Q: What surface does this antibody Fv cover on its target, the nascent polypeptide-associated complex protein of Aeropyrum pernix?

Target: MLPVNPRDLEKMMRRLGIKVEQLSADEARIVLGSGETMVFRSPTVIVMRAKGQPPMVYLVGDYTVEKPREETAAEITEEDVALVAEQAGVSMEEARKALEESGGDIAEAILRLKGEE

Starting Fv: VH: EVQLLESGGGLVQPGGSLRLSCAASGFTFSNYDMSWVRQAPGKGLEWVSSIKPDGGTTYYADSVKGRFTISRDNSKNTLYLQMNSLRAEDTAVYYCARESRRSRYNGRNMDVWGQGTTVTVSS VL: QAVLTQPASLSASPGASASLTCTLRSGISVGDEIIYWYQQKPGSPPQYLLRYLTEILKQQGSGVPSRFSGSKDASANAGILLISGLQSEDEADYYCMIIKKKLSVFGGGTKLTVL

Predicted starting complex, target first:
Amino acid sequence: MLPVNPRDLEKMMRRLGIKVEQLSADEARIVLGSGETMVFRSPTVIVMRAKGQPPMVYLVGDYTVEKPREETAAEITEEDVALVAEQAGVSMEEARKALEESGGDIAEAILRLKGEE
Amino acid sequence: EVQLLESGGGLVQPGGSLRLSCAASGFTFSNYDMSWVRQAPGKGLEWVSSIKPDGGTTYYADSVKGRFTISRDNSKNTLYLQMNSLRAEDTAVYYCARESRRSRYNGRNMDVWGQGTTVTVSS
Amino acid sequence: QAVLTQPASLSASPGASASLTCTLRSGISVGDEIIYWYQQKPGSPPQYLLRYLTEILKQQGSGVPSRFSGSKDASANAGILLISGLQSEDEADYYCMIIKKKLSVFGGGTKLTVL
Repeated sequence: MLPVNPRDLEKMMRRLGIKVEQLSADEARIVLGSGETMVFRSPTVIVMRAKGQPPMVYLVGDYTVEKPREETAAEITEEDVALVAEQAGVSMEEARKALEESGGDIAEAILRLKGEE
Repeated sequence: EVQLLESGGGLVQPGGSLRLSCAASGFTFSNYDMSWVRQAPGKGLEWVSSIKPDGGTTYYADSVKGRFTISRDNSKNTLYLQMNSLRAEDTAVYYCARESRRSRYNGRNMDVWGQGTTVTVSS
Repeated sequence: QAVLTQPASLSASPGASASLTCTLRSGISVGDEIIYWYQQKPGSPPQYLLRYLTEILKQQGSGVPSRFSGSKDASANAGILLISGLQSEDEADYYCMIIKKKLSVFGGGTKLTVL
């Protein structure tokens, strides 16, 4: 899908009504939901803009993955509480208390509730 | 960079004492549970002790209870293991380990380890 | 009787899969335990791989390749570490662990040889 030549890509996308722009970058970083970071060294960065659409960015190049420097505590959500309540067969209130005592660890919260019965 | 560095190992006679230290850097030490895990020569891993962030709650394996004391000084980012009444079977490499903070994805896994310090208990 | 039992050794070919077992003693049901797995290469400290309770309640260690996965065999009362697409760098000792009443307990370890 991705052309190799930026000028050919621009011509093809322009016929489709898509603006293409190539940017120079020394580094690009993508912080993942896990907390890990994808690090691209000297990537090719291509920005595509179509009318009525959000811009799209393509990163082309090798990358490495860096671990987070320090873990963050998860925020307890209503979805987490519902999952614990369903899996352990308890009320939402009991599930929330178990999750709070487990620091947000769903697996531990479920096992704690099952072991009490 | 997150690092743990153990020290204080050495040769000691049965009945003797040693104090191990583990210097922590690269993270907020006072937020984490910490553990000691040992490995006798040619043997598997054996958990020894754990301590909660505030230092007020400690846990010990039955094999060391009453002889070893885990402690921490959060102002110095340092974990300690005081080992008394040492026996030949205490001979091992002693690892300092950080437990992950409890969260949706993590709980009680030892995600950072030091290189270990060697304790030899021999007549 | 040991709390966790692992075979002492296992051999498998590059590109194949290895299935490492961690059997819980009678009186402890594998369904009621989070099974933690660690890898240790010669001369190095252990490294966390993953933990497994169920398929929806599992967690991969940071940077651990997806070819490492956990499961359970309820009929054998065992946790399973599956390593697919074996590489020479996977040659190591592998330890399972559970946490029971605040106390961590390791298995005896399995030495995996990739031939």

A: It covers a helical patch near the C-terminus, where hydrophobic I106, A107 and L111 lie among acidic D80, D105 and E108, plus a loop carrying E70 and E71. Binder residues are marked HC or LC for heavy or light chain, unmarked residues are the target's, and numbering is sequential along each chain. HC R102 and HC R104 in CDR-H3 pair with E108 and D80, while LC I34, LC L53 and LC L57 cover the hydrophobic part. Every structure and outcome here is computed, and none has been measured.

Q: Does HC E99T + LC T54I compromise recognition of the target?

A: No, predicted recognition improves. In CDR-L2, LC T54 has no lasting contact, whereas the larger isoleucine rests against Q87. HC position 99 in CDR-H3 stays off the target either way. Elsewhere, LC L53 reaches I110 and HC R108 gains a salt bridge to E108. Better packing is a plausible cause, though this candidate cannot separate the mutations. It becomes the current lead.

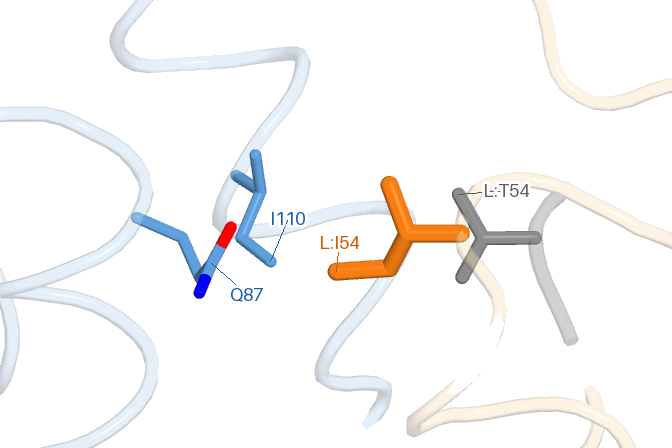
LC T54I near Q87 and I110, with the old side chain gray, the new one orange and target residues blue. These views use one predicted model apiece and draw its polar contacts as dashes; the text goes by what most predictions agree on, which may be fewer bonds.

Q: Assume HC S103N + LC S29N is introduced. Is binding predicted to drop?

A: Yes, it is predicted to drop. HC position 103 in CDR-H3 only skims the target loops around E71 and G104, as serine or asparagine, and LC position 29 in CDR-L1 stays clear. However, HC R101 loses its packing on E71, HC R102 its hydrogen bond to the E101 backbone, and HC R108 its salt bridge, suggesting that CDR-H3 shifts. The lead stays.

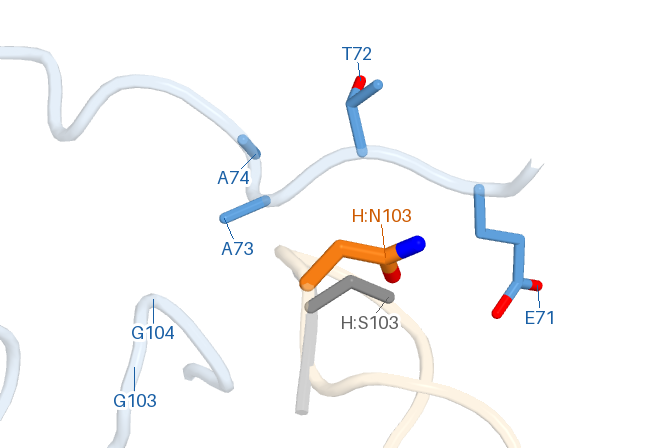
HC S103N beside E71, T72, A73, A74, G103 and G104.

Q: Is the HC T28K candidate predicted to bind more strongly?

A: No, it appears comparable. HC T28 in CDR-H1 hydrogen-bonds to E70, which lysine merely grazes despite its complementary charge. HC Y32 and HC R98 engage E70 instead, which may compensate. The mutation is not kept.

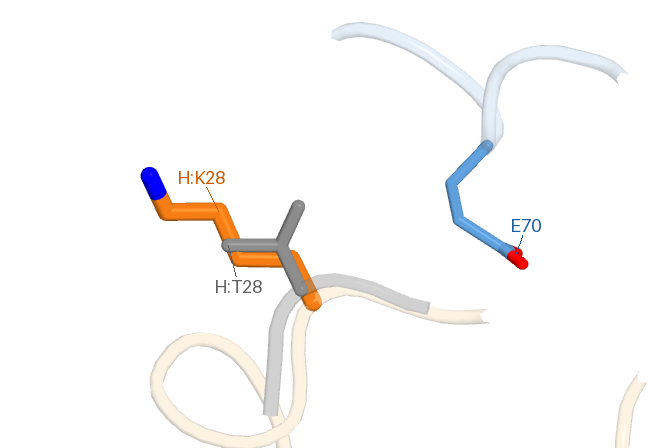
HC T28K beside E70.

Q: Does HC R101W + HC R104L cost anything in binding?

A: Yes, the predicted loss is large. In the current lead, HC R101 lies against E71 and hydrogen-bonds to its backbone, while HC R104 pairs with D80 and leans on I106. Hydrophobic replacements strip positive charge from CDR-H3, which probably suits this acidic surface poorly. The candidate cannot be placed reliably, so its contacts are unknown, and it is dropped.

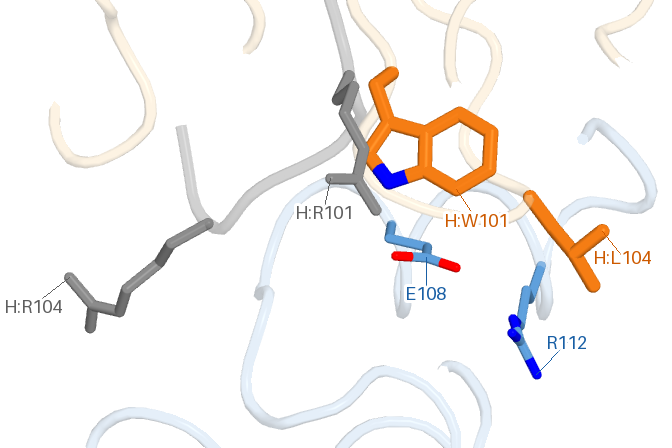
HC R101W + HC R104L with E108 and R112, the old binder overlaid on the new pose.

Q: Does LC I54T weaken or strengthen binding?

A: It weakens predicted binding. Restoring threonine removes the side chain that rests on Q87, and the pose becomes uncertain. Because HC T99 remains, this reversal isolates the isoleucine as a contributor, probably through its larger nonpolar surface. LC I54 stays.

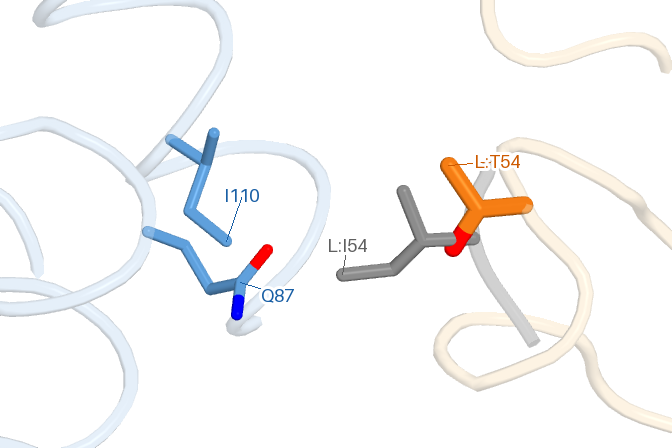
LC I54T near Q87 and I110.

Q: Does HC S103N + LC E33H compromise recognition?

A: No, predicted recognition is essentially unaffected. This time HC N103 settles against A74 and makes a backbone-to-backbone hydrogen bond with D105. LC position 33 in CDR-L1 just brushes L111 before and after. HC R101 again loses its E71 packing and HC R102 its bond to E101, so gains and losses may cancel. The lead is unchanged.

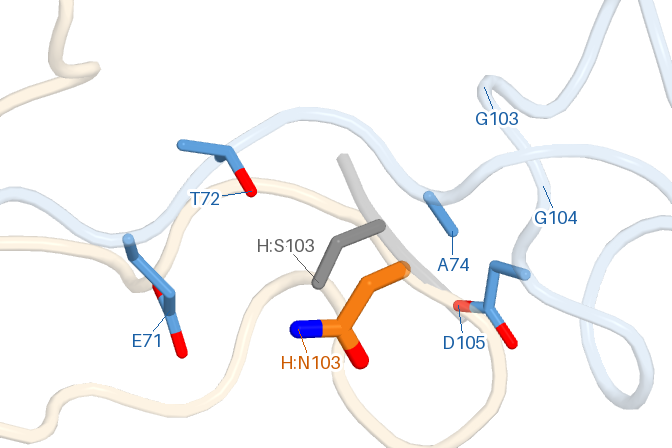
HC S103N among E71, T72, A74, G103, G104 and D105.

Q: Assume HC Y32K + HC R102S + HC R104V + LC I34W is introduced. Is binding predicted to drop?

A: Yes, it is predicted to drop steeply, leaving no trustworthy pose. Serine and valine cannot reproduce the arginine salt bridges to E108 and D80. Tryptophan may crowd the spot where LC I34 in CDR-L1 meets A107 and L111, while HC Y32 in CDR-H1 has only faint contact with E70 and E71 to lose. No single mutation can be blamed, and none is kept.

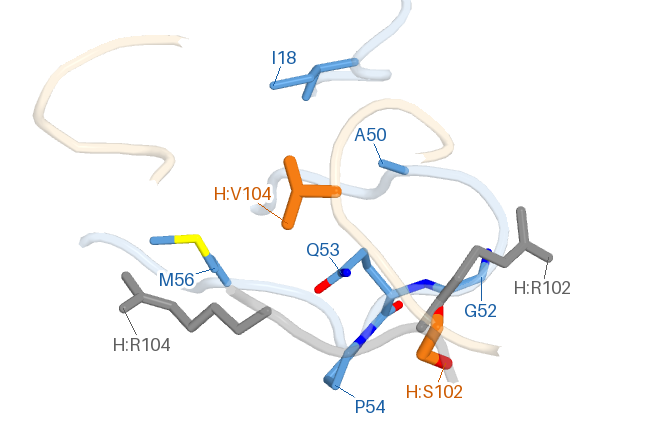
HC R102S + HC R104V with I18, A50, G52, Q53, P54 and M56, the old binder overlaid on the new pose.

Q: Is HC S100K + HC R104N + HC N106K + LC K101R predicted to bind more strongly?

A: No, it is predicted to bind far more weakly, and its placement is uncertain. In the current lead, HC S100 and HC N106 hardly reach the target, and LC K101 in CDR-L3 has no stable contact. The likeliest cost is losing HC R104's hold on D80 and I106. If so, lysines nearby cannot replace a well-placed arginine. The lead stays.

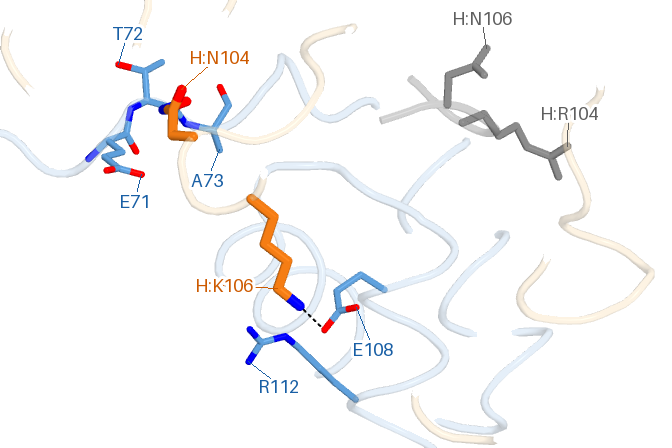
HC R104N + HC N106K with E71, T72, A73, E108 and R112, the old binder overlaid on the new pose.

Q: Does HC T57D + HC T99Q + HC Y105D + HC R108G cost anything in binding?

A: No, predicted binding holds. HC position 57 in CDR-H2 and HC positions 99 and 105 in CDR-H3 stay out of contact, which may explain their tolerance. Glycine removes the HC R108 salt bridge to E108, and HC T28 lets go of E70, so both interactions look dispensable, although new contacts from HC E1 to L32 and G33 could compensate. The candidate is not adopted.

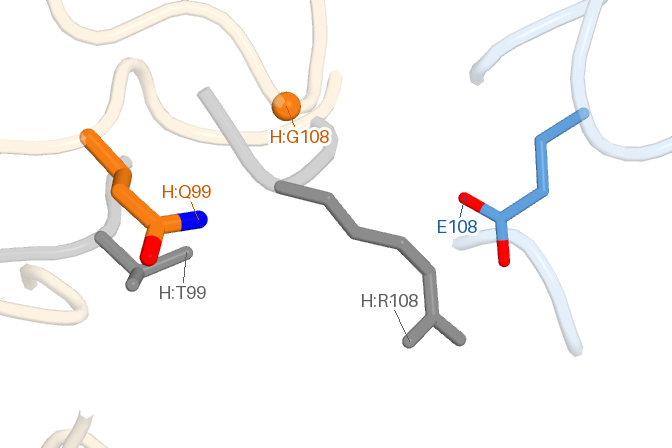
HC T99Q + HC R108G with E108.

Q: Does HC Y32H + HC S103N + HC R108G + LC S29N weaken or strengthen binding?

A: It slightly strengthens predicted binding. HC N103 bonds backbone to backbone with D105, while HC H32, HC G108 and LC N29 make no lasting contact. E108 loses its salt bridges as HC R108 disappears and HC R102 turns to D105, away from positively charged R112. HC R104 gains a backbone hydrogen bond with G104. CDR-H3 may sit a little better, but the credit cannot be divided. This becomes the current lead.

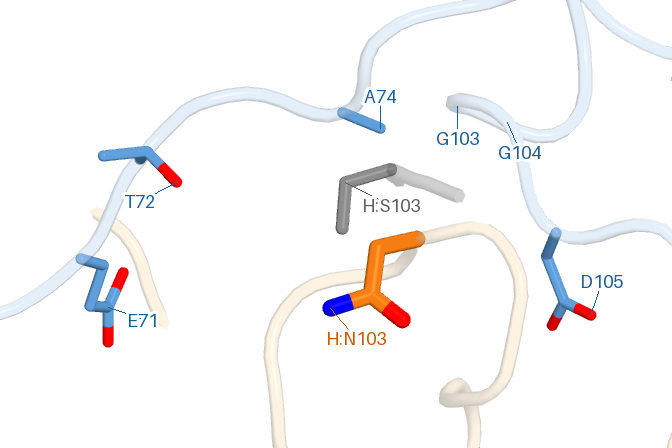
HC S103N with E71, T72, A74, G103, G104 and D105.

Q: Does LC E33H alone compromise recognition?

A: No, predicted recognition improves. The glutamate has no stable contact and histidine only brushes L111, so direct contact explains little. HC R102 returns from D105 to E108, near R112 again, and LC D32 approaches E116. Shedding a negative charge near an acidic target may help, though the earlier neutral pairing with HC S103N suggests that context matters. The mutation joins the current lead.

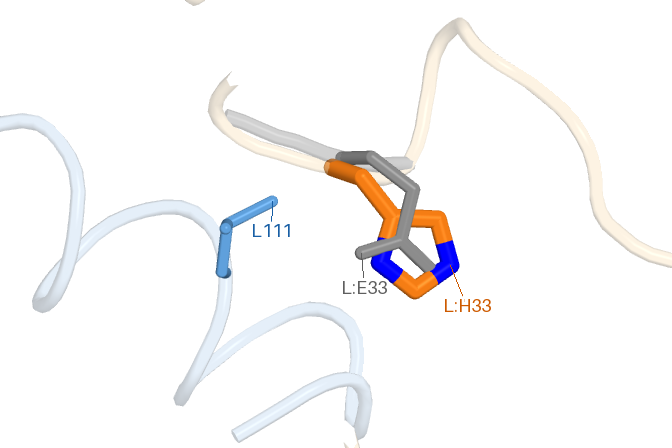
LC E33H beside L111.

Q: Assume LC N29S is introduced. Is binding predicted to drop?

A: No, it is predicted to stay level. Neither residue engages the target from this CDR-L1 position, and a new salt bridge between LC K102 and E117 brings no evident benefit. LC S29N therefore probably adds little, but the lead keeps it.

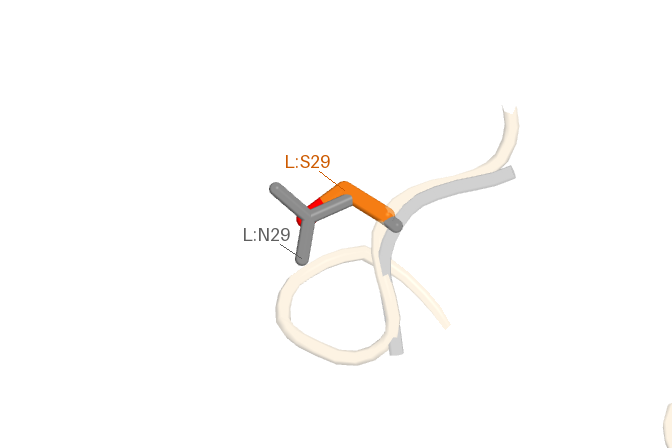
LC N29S, with no target residue close enough to draw.

Q: Is the LC D32N candidate predicted to bind more strongly?

A: No, it is predicted to bind more weakly. LC D32 in CDR-L1 lies against E116, and asparagine keeps that contact while removing the like-charge pairing. Yet HC R102 loses its E108 salt bridge and S102 packing, and HC R104 its packing on D80. The local contacts do not explain the result, so the cost may be indirect. Aspartate stays.

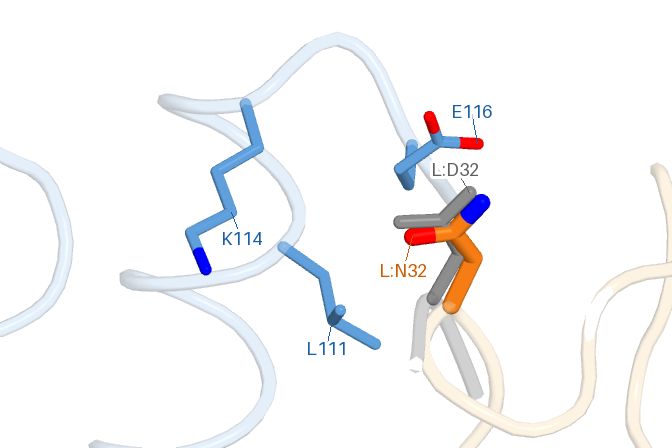
LC D32N near L111, K114 and E116.

Q: Does HC R102L + LC D32N cost anything in binding?

A: Yes, predicted binding falls sharply, and no dependable pose emerges. HC R102 hydrogen-bonds to the backbones of E101 and S102, lies along S102 and G103, and pairs with E108. Leucine supplies neither the charge nor the side-chain hydrogen bonds. Since LC D32N alone costs less, the leucine probably adds to the damage. Neither is kept.

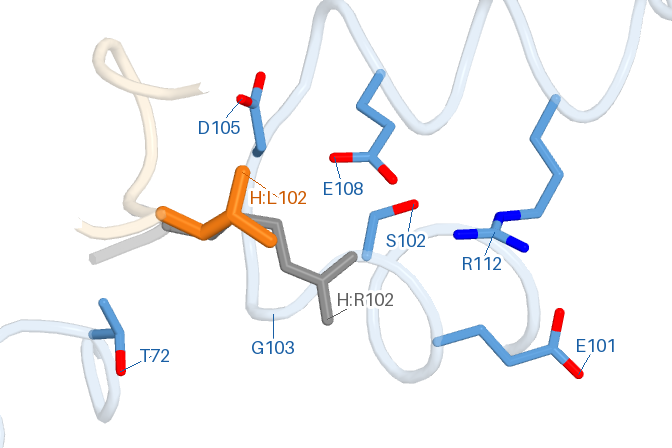
HC R102L with T72, E101, S102, G103, D105, E108 and R112.

Q: Does HC R102H weaken or strengthen binding?

A: It weakens predicted binding. Histidine hydrogen-bonds to D105 and touches D105 and E108, but lacks the salt bridge and the bonds to E101 and S102. HC R101 also releases E71. A shorter, mostly neutral side chain seems only a partial substitute, even though it avoids repulsion from R112. Arginine stays.

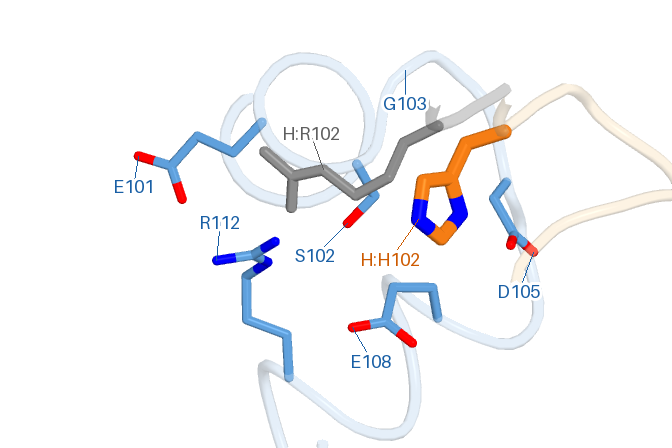
HC R102H with E101, S102, G103, D105, E108 and R112.

Q: Does LC L53S compromise recognition?

A: Yes, predicted recognition is compromised. LC L53 in CDR-L2 covers A107, I110 and L111 on a target helix. Small, polar serine only grazes A107 and L111, probably leaving that hydrophobic patch poorly covered. HC R102 and HC R104 also lose some packing. Leucine stays.

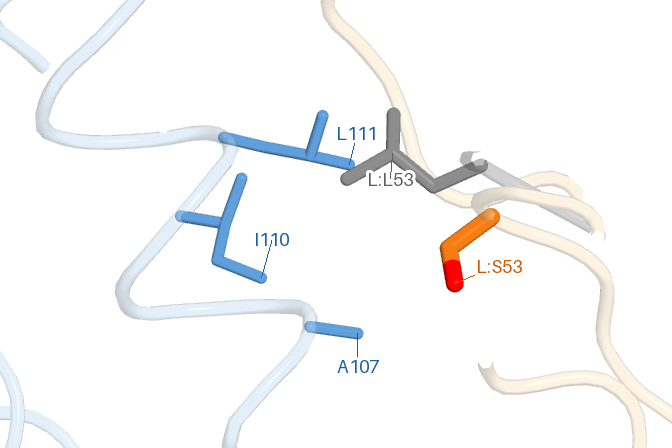
LC L53S beside A107, I110 and L111.

Q: Which design is best overall?

A: It is the lead carrying HC Y32H + HC E99T + HC S103N + HC R108G + LC S29N + LC E33H + LC T54I. Its predicted binding is far better than the starting design's, and its interface is modelled with moderate confidence.

Final Fv: VH: EVQLLESGGGLVQPGGSLRLSCAASGFTFSNHDMSWVRQAPGKGLEWVSSIKPDGGTTYYADSVKGRFTISRDNSKNTLYLQMNSLRAEDTAVYYCARTSRRNRYNGGNMDVWGQGTTVTVSS VL: QAVLTQPASLSASPGASASLTCTLRSGINVGDHIIYWYQQKPGSPPQYLLRYLIEILKQQGSGVPSRFSGSKDASANAGILLISGLQSEDEADYYCMIIKKKLSVFGGGTKLTVL

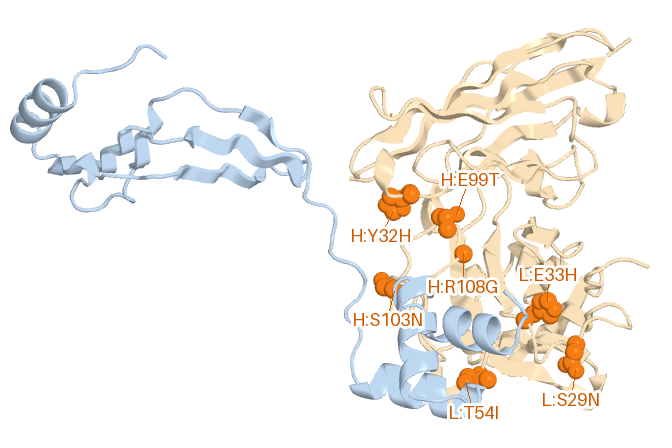
The whole final complex, target pale blue and binder pale orange, with side chains that differ from the start as orange spheres.

Q: What does this target want from a binder?

A: The predictions favor CDR-H3 arginines placed against its acidic residues: HC R101 at E71, HC R102 at E108 and HC R104 at D80. The evidence is firmest for HC R102, since the others change only in combinations. Framework residue LC R51 adds a salt bridge to D105.

They also favor sizeable aliphatic side chains on the helices, especially LC L53 over A107, I110 and L111, and LC I54 against Q87. LC I34, LC I56 and LC L57 extend that packing. At the edge, histidine is preferred to glutamate at LC position 33, and aspartate to asparagine at LC position 32.

They argue against trading those arginines for uncharged residues, relying on lysines nearby to compensate, putting small polar residues at LC positions 53 and 54, or assuming that every like-charge pair needs removing.